# Substitutions in a minibinder against a scallop perlucin-like protein

The starting design was an 85-residue, three-helix minibinder lying along the hydrophobic N-terminal helix of its target, perlucin-like protein isoform X1 from Pectinidae. All structures and binding outcomes here were computed, not measured.

Target sequence: MKIFLFVLLVLYTKIEKASGNCRDGWESYNNKCYLFSHEKTSWSEASAFCTALHSHLATVLSANEHNYIISAIHHHTGASLNDYWIDGTDEEVESVWRWASTDEEFVTYIKWGRNQPDQAQGGSCLLLWSSDNYLMGDGDCTAHLKFICQTTSSSFDSEIVG

Starting design: SYDEAMRLAAEIDVLIDEALEEFDKSESPKARAEAKRLFAKARDLMQKAILRAIRNGGEPDEESVEIEKEVIDTLKEIISILRSN

Modelled complex:
């Protein structure tokens, strides 16, 4: 392949990641698209909802992503206090938090809120606490909370299977 | 010329990084929305340049250079909008 063409292909890939081709109603950040629900559901219902939209519950992989999500929640809720489900759970292995939708261990980034995790019983699901500035906490997976769906900026192109 | 096309490609690379940095720093929903639209424009221009290069056996021509200039102008506009808001 000629060098000029190769360079253009590399640059195209960089720009495509930046273009933020998100569906209407989804917000773009750093090659990902996010949907902030208006509805409150159990964690499993939230996960199923995101899956039906060809997405998953949000993973939070860095402090920068976490800070963006906090800012976006404040923009959506104004003065309202709403907790949000995200993708993490420790139901398979006690005290080992994993991103359920991506088969990744949770150990790469976690920012617990005050006195978290604090679930003494059974498996728990990961959430962002409004009362603790949307730092992470664990909760009863059957509780009805708002939730955040996430996908890559280019995956809305539903005709790309592969 | 080939040298000019490669110089412009290097400039595009730098401008993409600058535009991304400004996008990540911006907290303006309005500026970010306009920047996303302009990023999509830059992507479409790059696709046009790629198709042009494929037709030319992987080499640039005068139209390739003009397309790269449009990409540069678009990326500069992104940076300007994000810095002014």
């Amino acid at each position: 392949m000629k060098i000029f063409l190769f360079v253009l292909l590399v640059l195209y890939t960089k720009i495509e990641k930046a273009s933020g081709n998100c569906r209407d109603g989804w917000e773009s950040y750093n090659n990902k698209c996010y949907l902030f629900s208006h509805e409150k559901t159990s964690w499993s219902e939230a996960s199923a909802f995101c899956t039906a939209l060809h997405s998953h519950l949000a993973t939070v992989l860095s402090a920068n992503e976490h800070n963006y999500i906090i800012s976006a929640i404040h923009h959506h809720t104004g003065a309202s206090l709403n907790d949000y489900w995200i993708d993490g759970t420790d139901e398979e292995v006690e005290s080992v938090w994993r991103w359920a939708s991506t088969d990744e261990e949770f150990v790469t980034y976690i920012k617990w809120g005050r006195n978290q995790p604090d679930q003494a019983q059974g498996g728990s699901c990961l959430l962002l606490w409004s009362s603790d500035n949307y730092l992470m906490g664990d909760g009863d997976c059957t509780a009805h909370l708002k939730f955040i769906c996430q996908t890559t900026s280019s995956s809305f192109d539903s005709e790309i299977v592969g | 010329s080939y040298d000019e096309a490669m110089r412009l490609a290097a400039e595009i690379d730098v401008l993409i990084d600058e535009a991304l940095e400004e996008f990540d720093k911006s907290e303006s929903p309005k500026a970010r929305a306009e920047a996303k639209r302009l990023f999509a424009k830059a992507r479409d221009l790059m696709q046009k340049a790629i198709l042009r290069a494929i037709r030319n056996g992987g080499e640039p021509d005068e139209e390739s250079v003009e397309i790269e200039k449009e990409v540069i102008d678009t990326l500069k506009e992104i940076i300007s909008i994000l810095r002014s808001n």

Binder helices 1 and 2 covered target F4, L8, L11, Y12 and I15, while binder D13 and D17 formed salt bridges with target K14. Each design was compared with the best so far, called the working design. Below, residues belong to the binder unless marked as the target's.

## A53S

A53, on helix 2, rested against target F4. With serine there, the binder was predicted to perform like the working design. S53 kept that contact, plausibly because it is similarly small, and was not adopted.

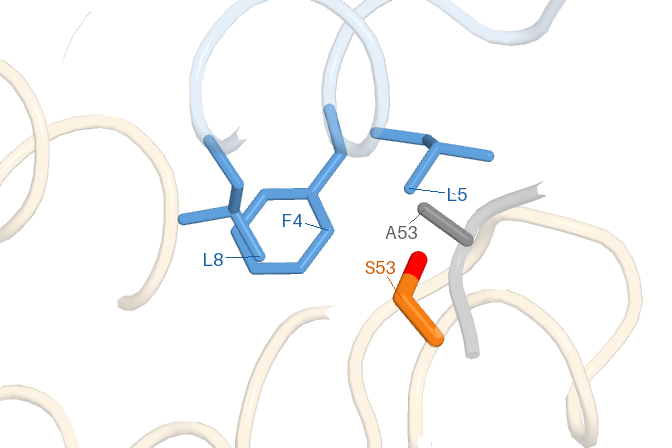
A53S beside target F4, L5 and L8, with the old side chain gray, the new one orange and target residues blue. Each close-up shows one of several predicted models, with close polar atoms joined by dashes; only those that persist from model to model count as bonds in the text.

## K48R

K48, on helix 2, had no stable contact with the target. In silico, K48R left affinity about the same. Arginine found no partner either, and lysine stayed.

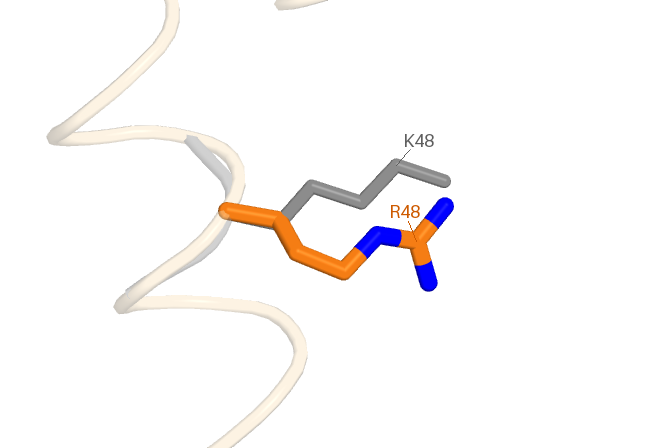
K48R, with the old binder overlaid on the new pose and no target residue near enough to draw.

## Q47H

Q47, on helix 2, lay against target Y12. The computed verdict on Q47H was inconsequential. Histidine met the same ring, apparently an even trade, and was not kept.

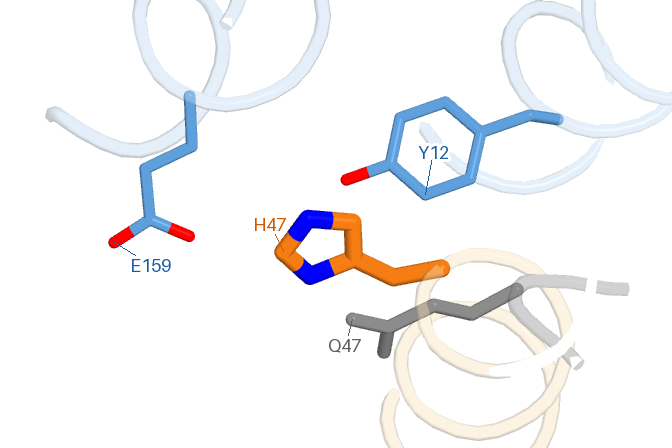
Q47H with target Y12 and E159.

## L20Q/A42V/A53S/G57K

L20 on helix 1 touched target A18, A42 and A53 on helix 2 touched target I15 and F4 respectively, and loop residue G57 grazed target K2. Together, the substitutions were expected to improve binding, and this became the working design.

S53 still met target F4, while the other three made only glancing contacts. Elsewhere, R43 moved from target E16 to I15, and D44 and K48 reached target H38 and E39. This broader seating of helix 2 may explain the gain, which cannot be assigned to one substitution.

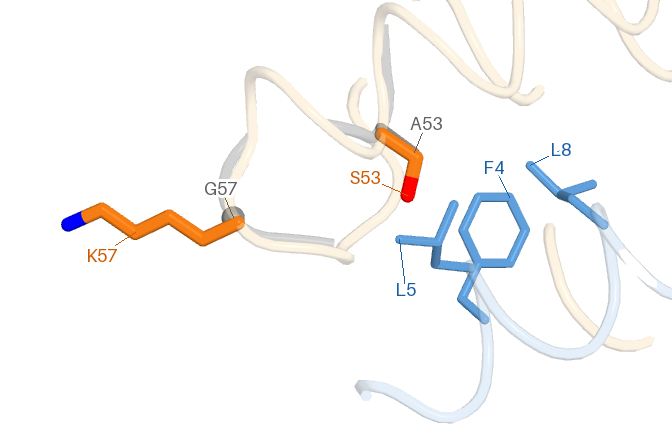
A53S and G57K with target F4, L5 and L8, the old binder overlaid on the new pose.

## D13E/L51I/K57G/I81T

D13 on helix 1 touched target L11 and paired with target K14, while L51 on helix 2 sat among target E39, T41, F49 and F147. K57 grazed target K2, and I81 on helix 3 had no lasting contact. With the substitutions introduced, the modelled complex was about as tight as before. E13 and I51 kept the same partners, consistent with conservative swaps. None was carried forward.

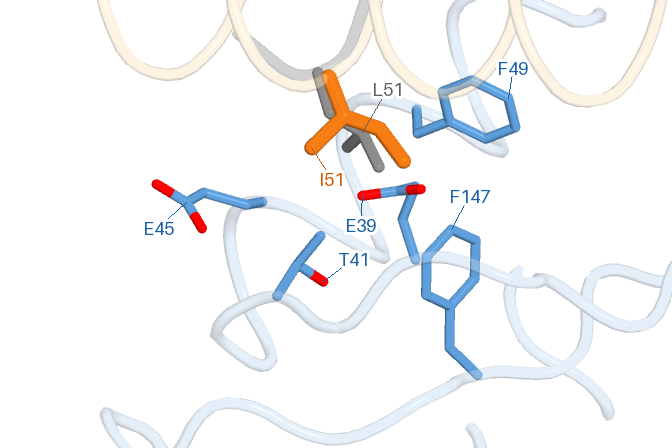
L51I among target E39, T41, E45, F49 and F147.

## D13A

D13 still lay against target L11 and formed a salt bridge with target K14. The alanine design was predicted to outperform the working design, and replaced it. A13 only brushed those residues, so the contacts do not explain the gain. Possibly, holding a carboxylate beside a leucine had cost more than the salt bridge returned.

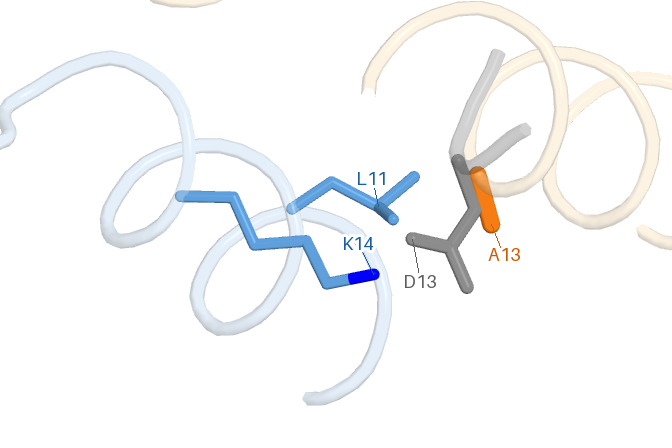
D13A with target L11 and K14.

## Q47R/K48R/E68L

Q47 now hydrogen-bonded to target Y12 and touched target F49. K48 met target E39, and E68 on helix 3 met target F4. In silico, the combination lowered affinity, and it was dropped.

R47 kept the hydrogen bond and L68 stayed on target F4, but the pose shifted, and positions 44, 47 and 48 lost target H38, F49 and E39 respectively. Loosening of helix 2 was a likely cause, though no single substitution could be blamed.

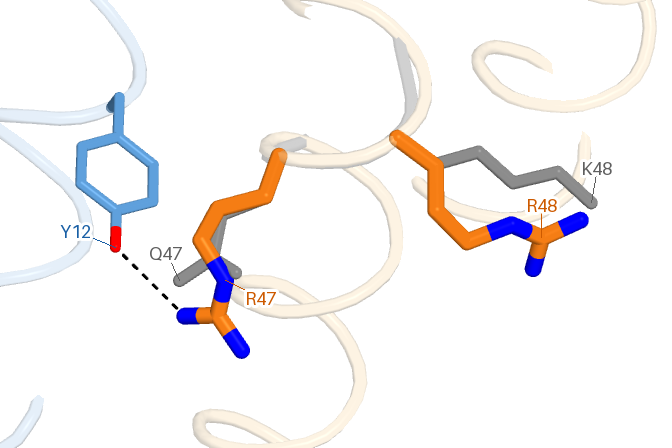
Q47R and K48R with target Y12, the old binder overlaid on the new pose.

## K48R

In the working design, K48 leaned on target E39. The computed effect of K48R was negligible. Arginine added a salt bridge to that glutamate, perhaps too solvent-exposed to be worth much, and was not kept.

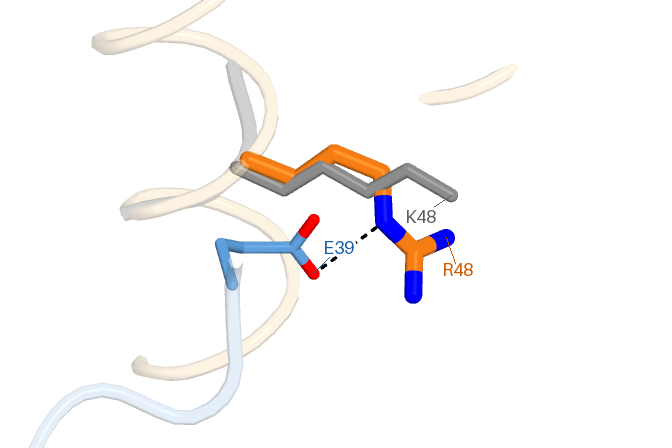
K48R with target E39.

## A9L

A9, on helix 1, only just reached target V7 and L11. A9L was expected to improve binding and was adopted. Leucine packed against target F4, V7 and L11, probably filling a hydrophobic gap that alanine had left open.

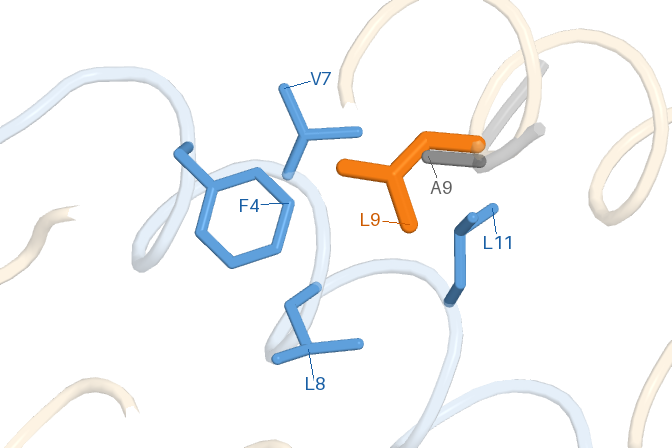
A9L with target F4, V7, L8 and L11.

## S64M

S64, on helix 3, skimmed target F4. When methionine was introduced, predicted binding was essentially no different. M64 settled against that ring as E68 lost it, suggesting that one contact merely replaced another. Serine stayed.

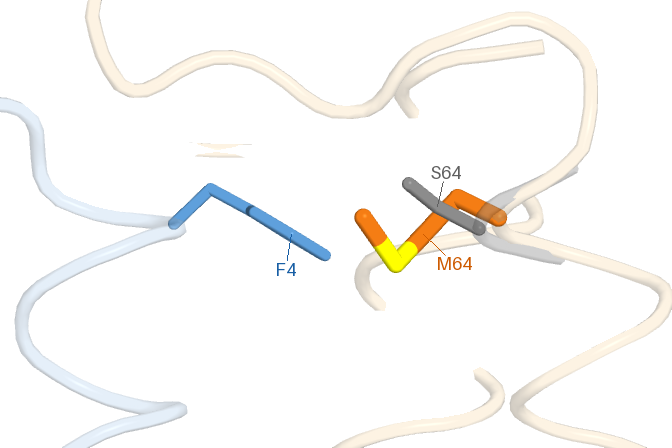
S64M with target F4.

## F23Y/A49L/T74V

A49 on helix 2 touched target L8, whereas F23 on helix 1 and T74 on helix 3 had no persistent target contacts. This binder outperformed the working design in the prediction, and all three substitutions were carried forward. Of these, only L49 met the target, still at target L8. A larger hydrophobic surface may have helped, but Y23 and V74 could also have acted through the binder's fold.

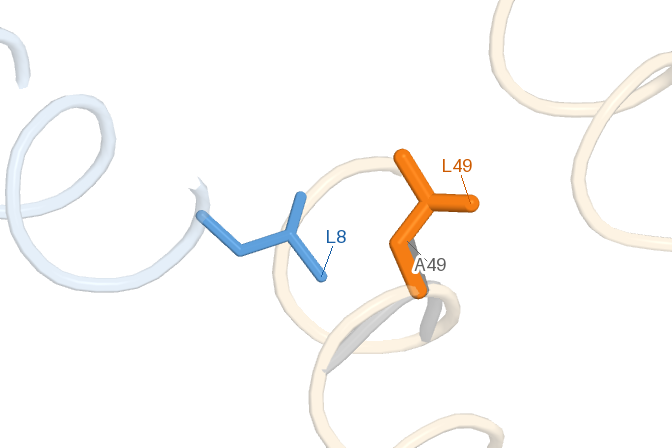
A49L with target L8.

## Q47M/L51I/K57G

Q47 hydrogen-bonded to target Y12 and touched target F49, L51 lay on target E39, T41 and F49, and K57 grazed target K2. In silico, these substitutions lowered affinity sharply, and they were discarded.

M47 touched target Y12 without the hydrogen bond, I51 lost its stable contacts, and R55 lost its hydrogen bond to target T41. L51I and K57G had been tolerated earlier, which casts suspicion on Q47M, although the background differed.

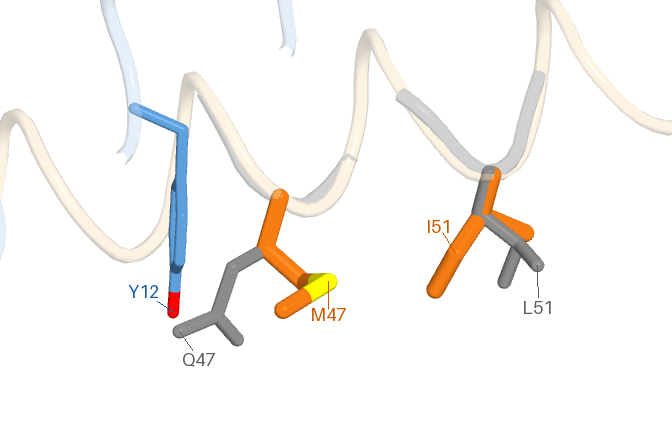
L51I and Q47M with target Y12, the old binder overlaid on the new pose.

## L51M

L51 occupied the patch formed by target E39, T41 and F49. The computed verdict on L51M was detrimental, so leucine stayed. Methionine exchanged target E39 for F147, and its flexible, unbranched chain may have fitted less snugly.

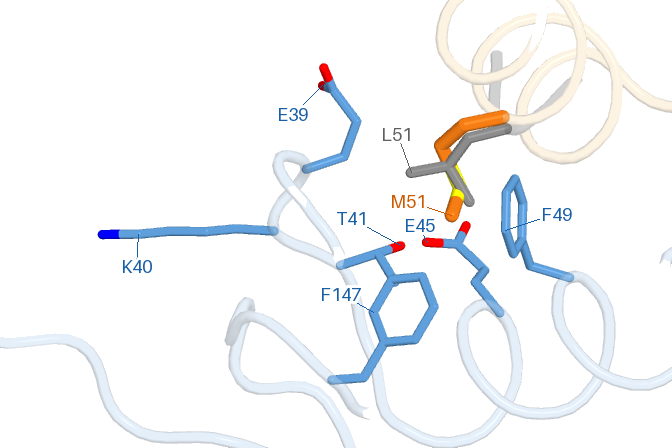
L51M among target E39, K40, T41, E45, F49 and F147.

## A13I

A13 had rested on target L11 since A9L was adopted. A13I was expected to weaken binding greatly and was rejected. Isoleucine reached target V7 as well as L11, but A5 lost target F4 and I16 moved from target K14 to L11. The branched side chain may have pushed helix 1 out of place.

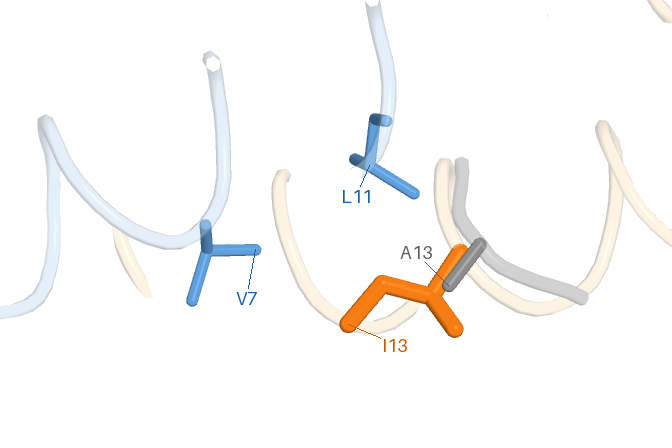
A13I with target V7 and L11.

## S53Q

S53 sat against target F4. When glutamine was introduced, the modelled complex was tighter, and it became the working design. Q53 touched both target F4 and L5. Its longer reach presumably outweighed nearby losses, including the backbone hydrogen bond between G58 and target L5.

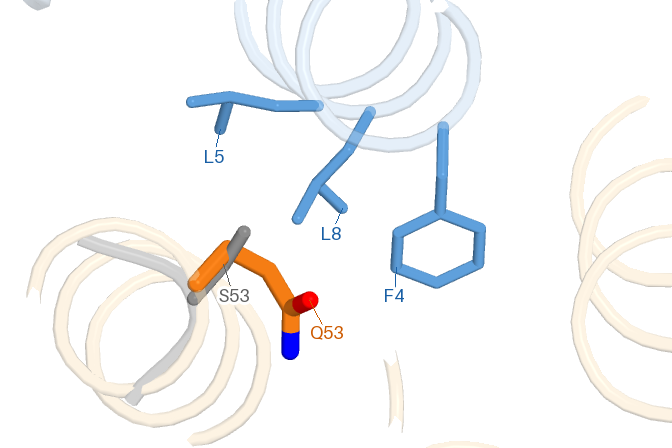
S53Q with target F4, L5 and L8.

## Y2F/D17S/L49K/I50M

On helix 1, Y2 touched target F4 and D17 paired with target K14. On helix 2, L49 touched target L8, and I50 lay among target L8, L9, Y12 and F49. The binder was predicted to fall far short of the working design and was dropped. It had no reliable pose from which to read contacts. A lysine facing target L8 is a plausible culprit, but no substitution was tested alone.

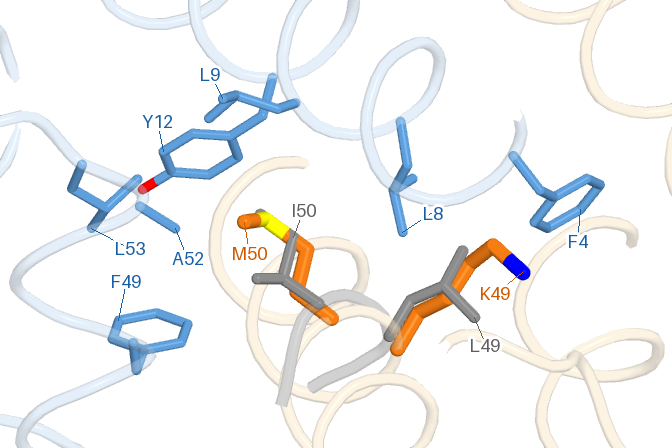
I50M and L49K with target F4, L8, L9, Y12, F49, A52 and L53.

## The final design

The best design was the one produced by S53Q, with far better predicted binding than the start and a confidently modelled interface. Relative to the start, it carried A9L/D13A/L20Q/F23Y/A42V/A49L/A53Q/G57K/T74V.

Final design: SYDEAMRLLAEIAVLIDEAQEEYDKSESPKARAEAKRLFAKVRDLMQKLILRQIRNKGEPDEESVEIEKEVIDVLKEIISILRSN

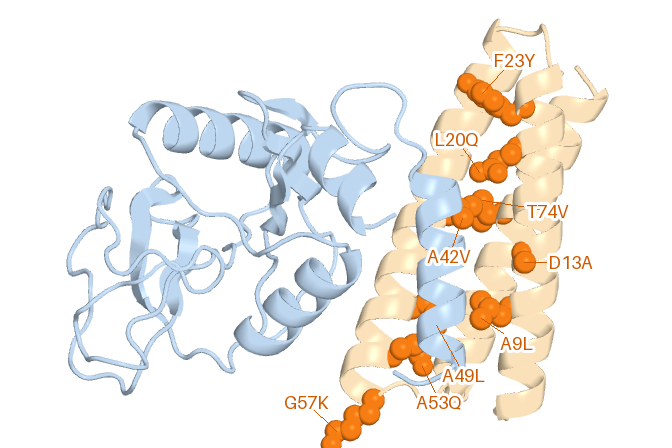
The final complex, with the target pale blue, the binder pale orange and side chains that differ from the start as orange spheres.

## What the target wants from a binder

The predictions favored close, mostly hydrophobic cover of the target helix from F4 to I15, supplied by binder L9, M46, L49 and I50. Single substitutions supported leucine at 9, the longer glutamine at 53 and a small alanine at 13.

They also favored helix 2 extending onto target H38, E39, T41 and F49, through D44, K48, L51 and R55. Leucine suited position 51, and glutamine at 47 supplied a hydrogen bond to target Y12.

The clearest things to avoid were isoleucine at 13 and methionine at 51. Methionine at 47 and lysine at 49 were suspect, but only from combined substitutions. Salt bridges were a poor guide to predicted affinity, since adding one at 48 made little difference and the alanine that removed one at 13 helped.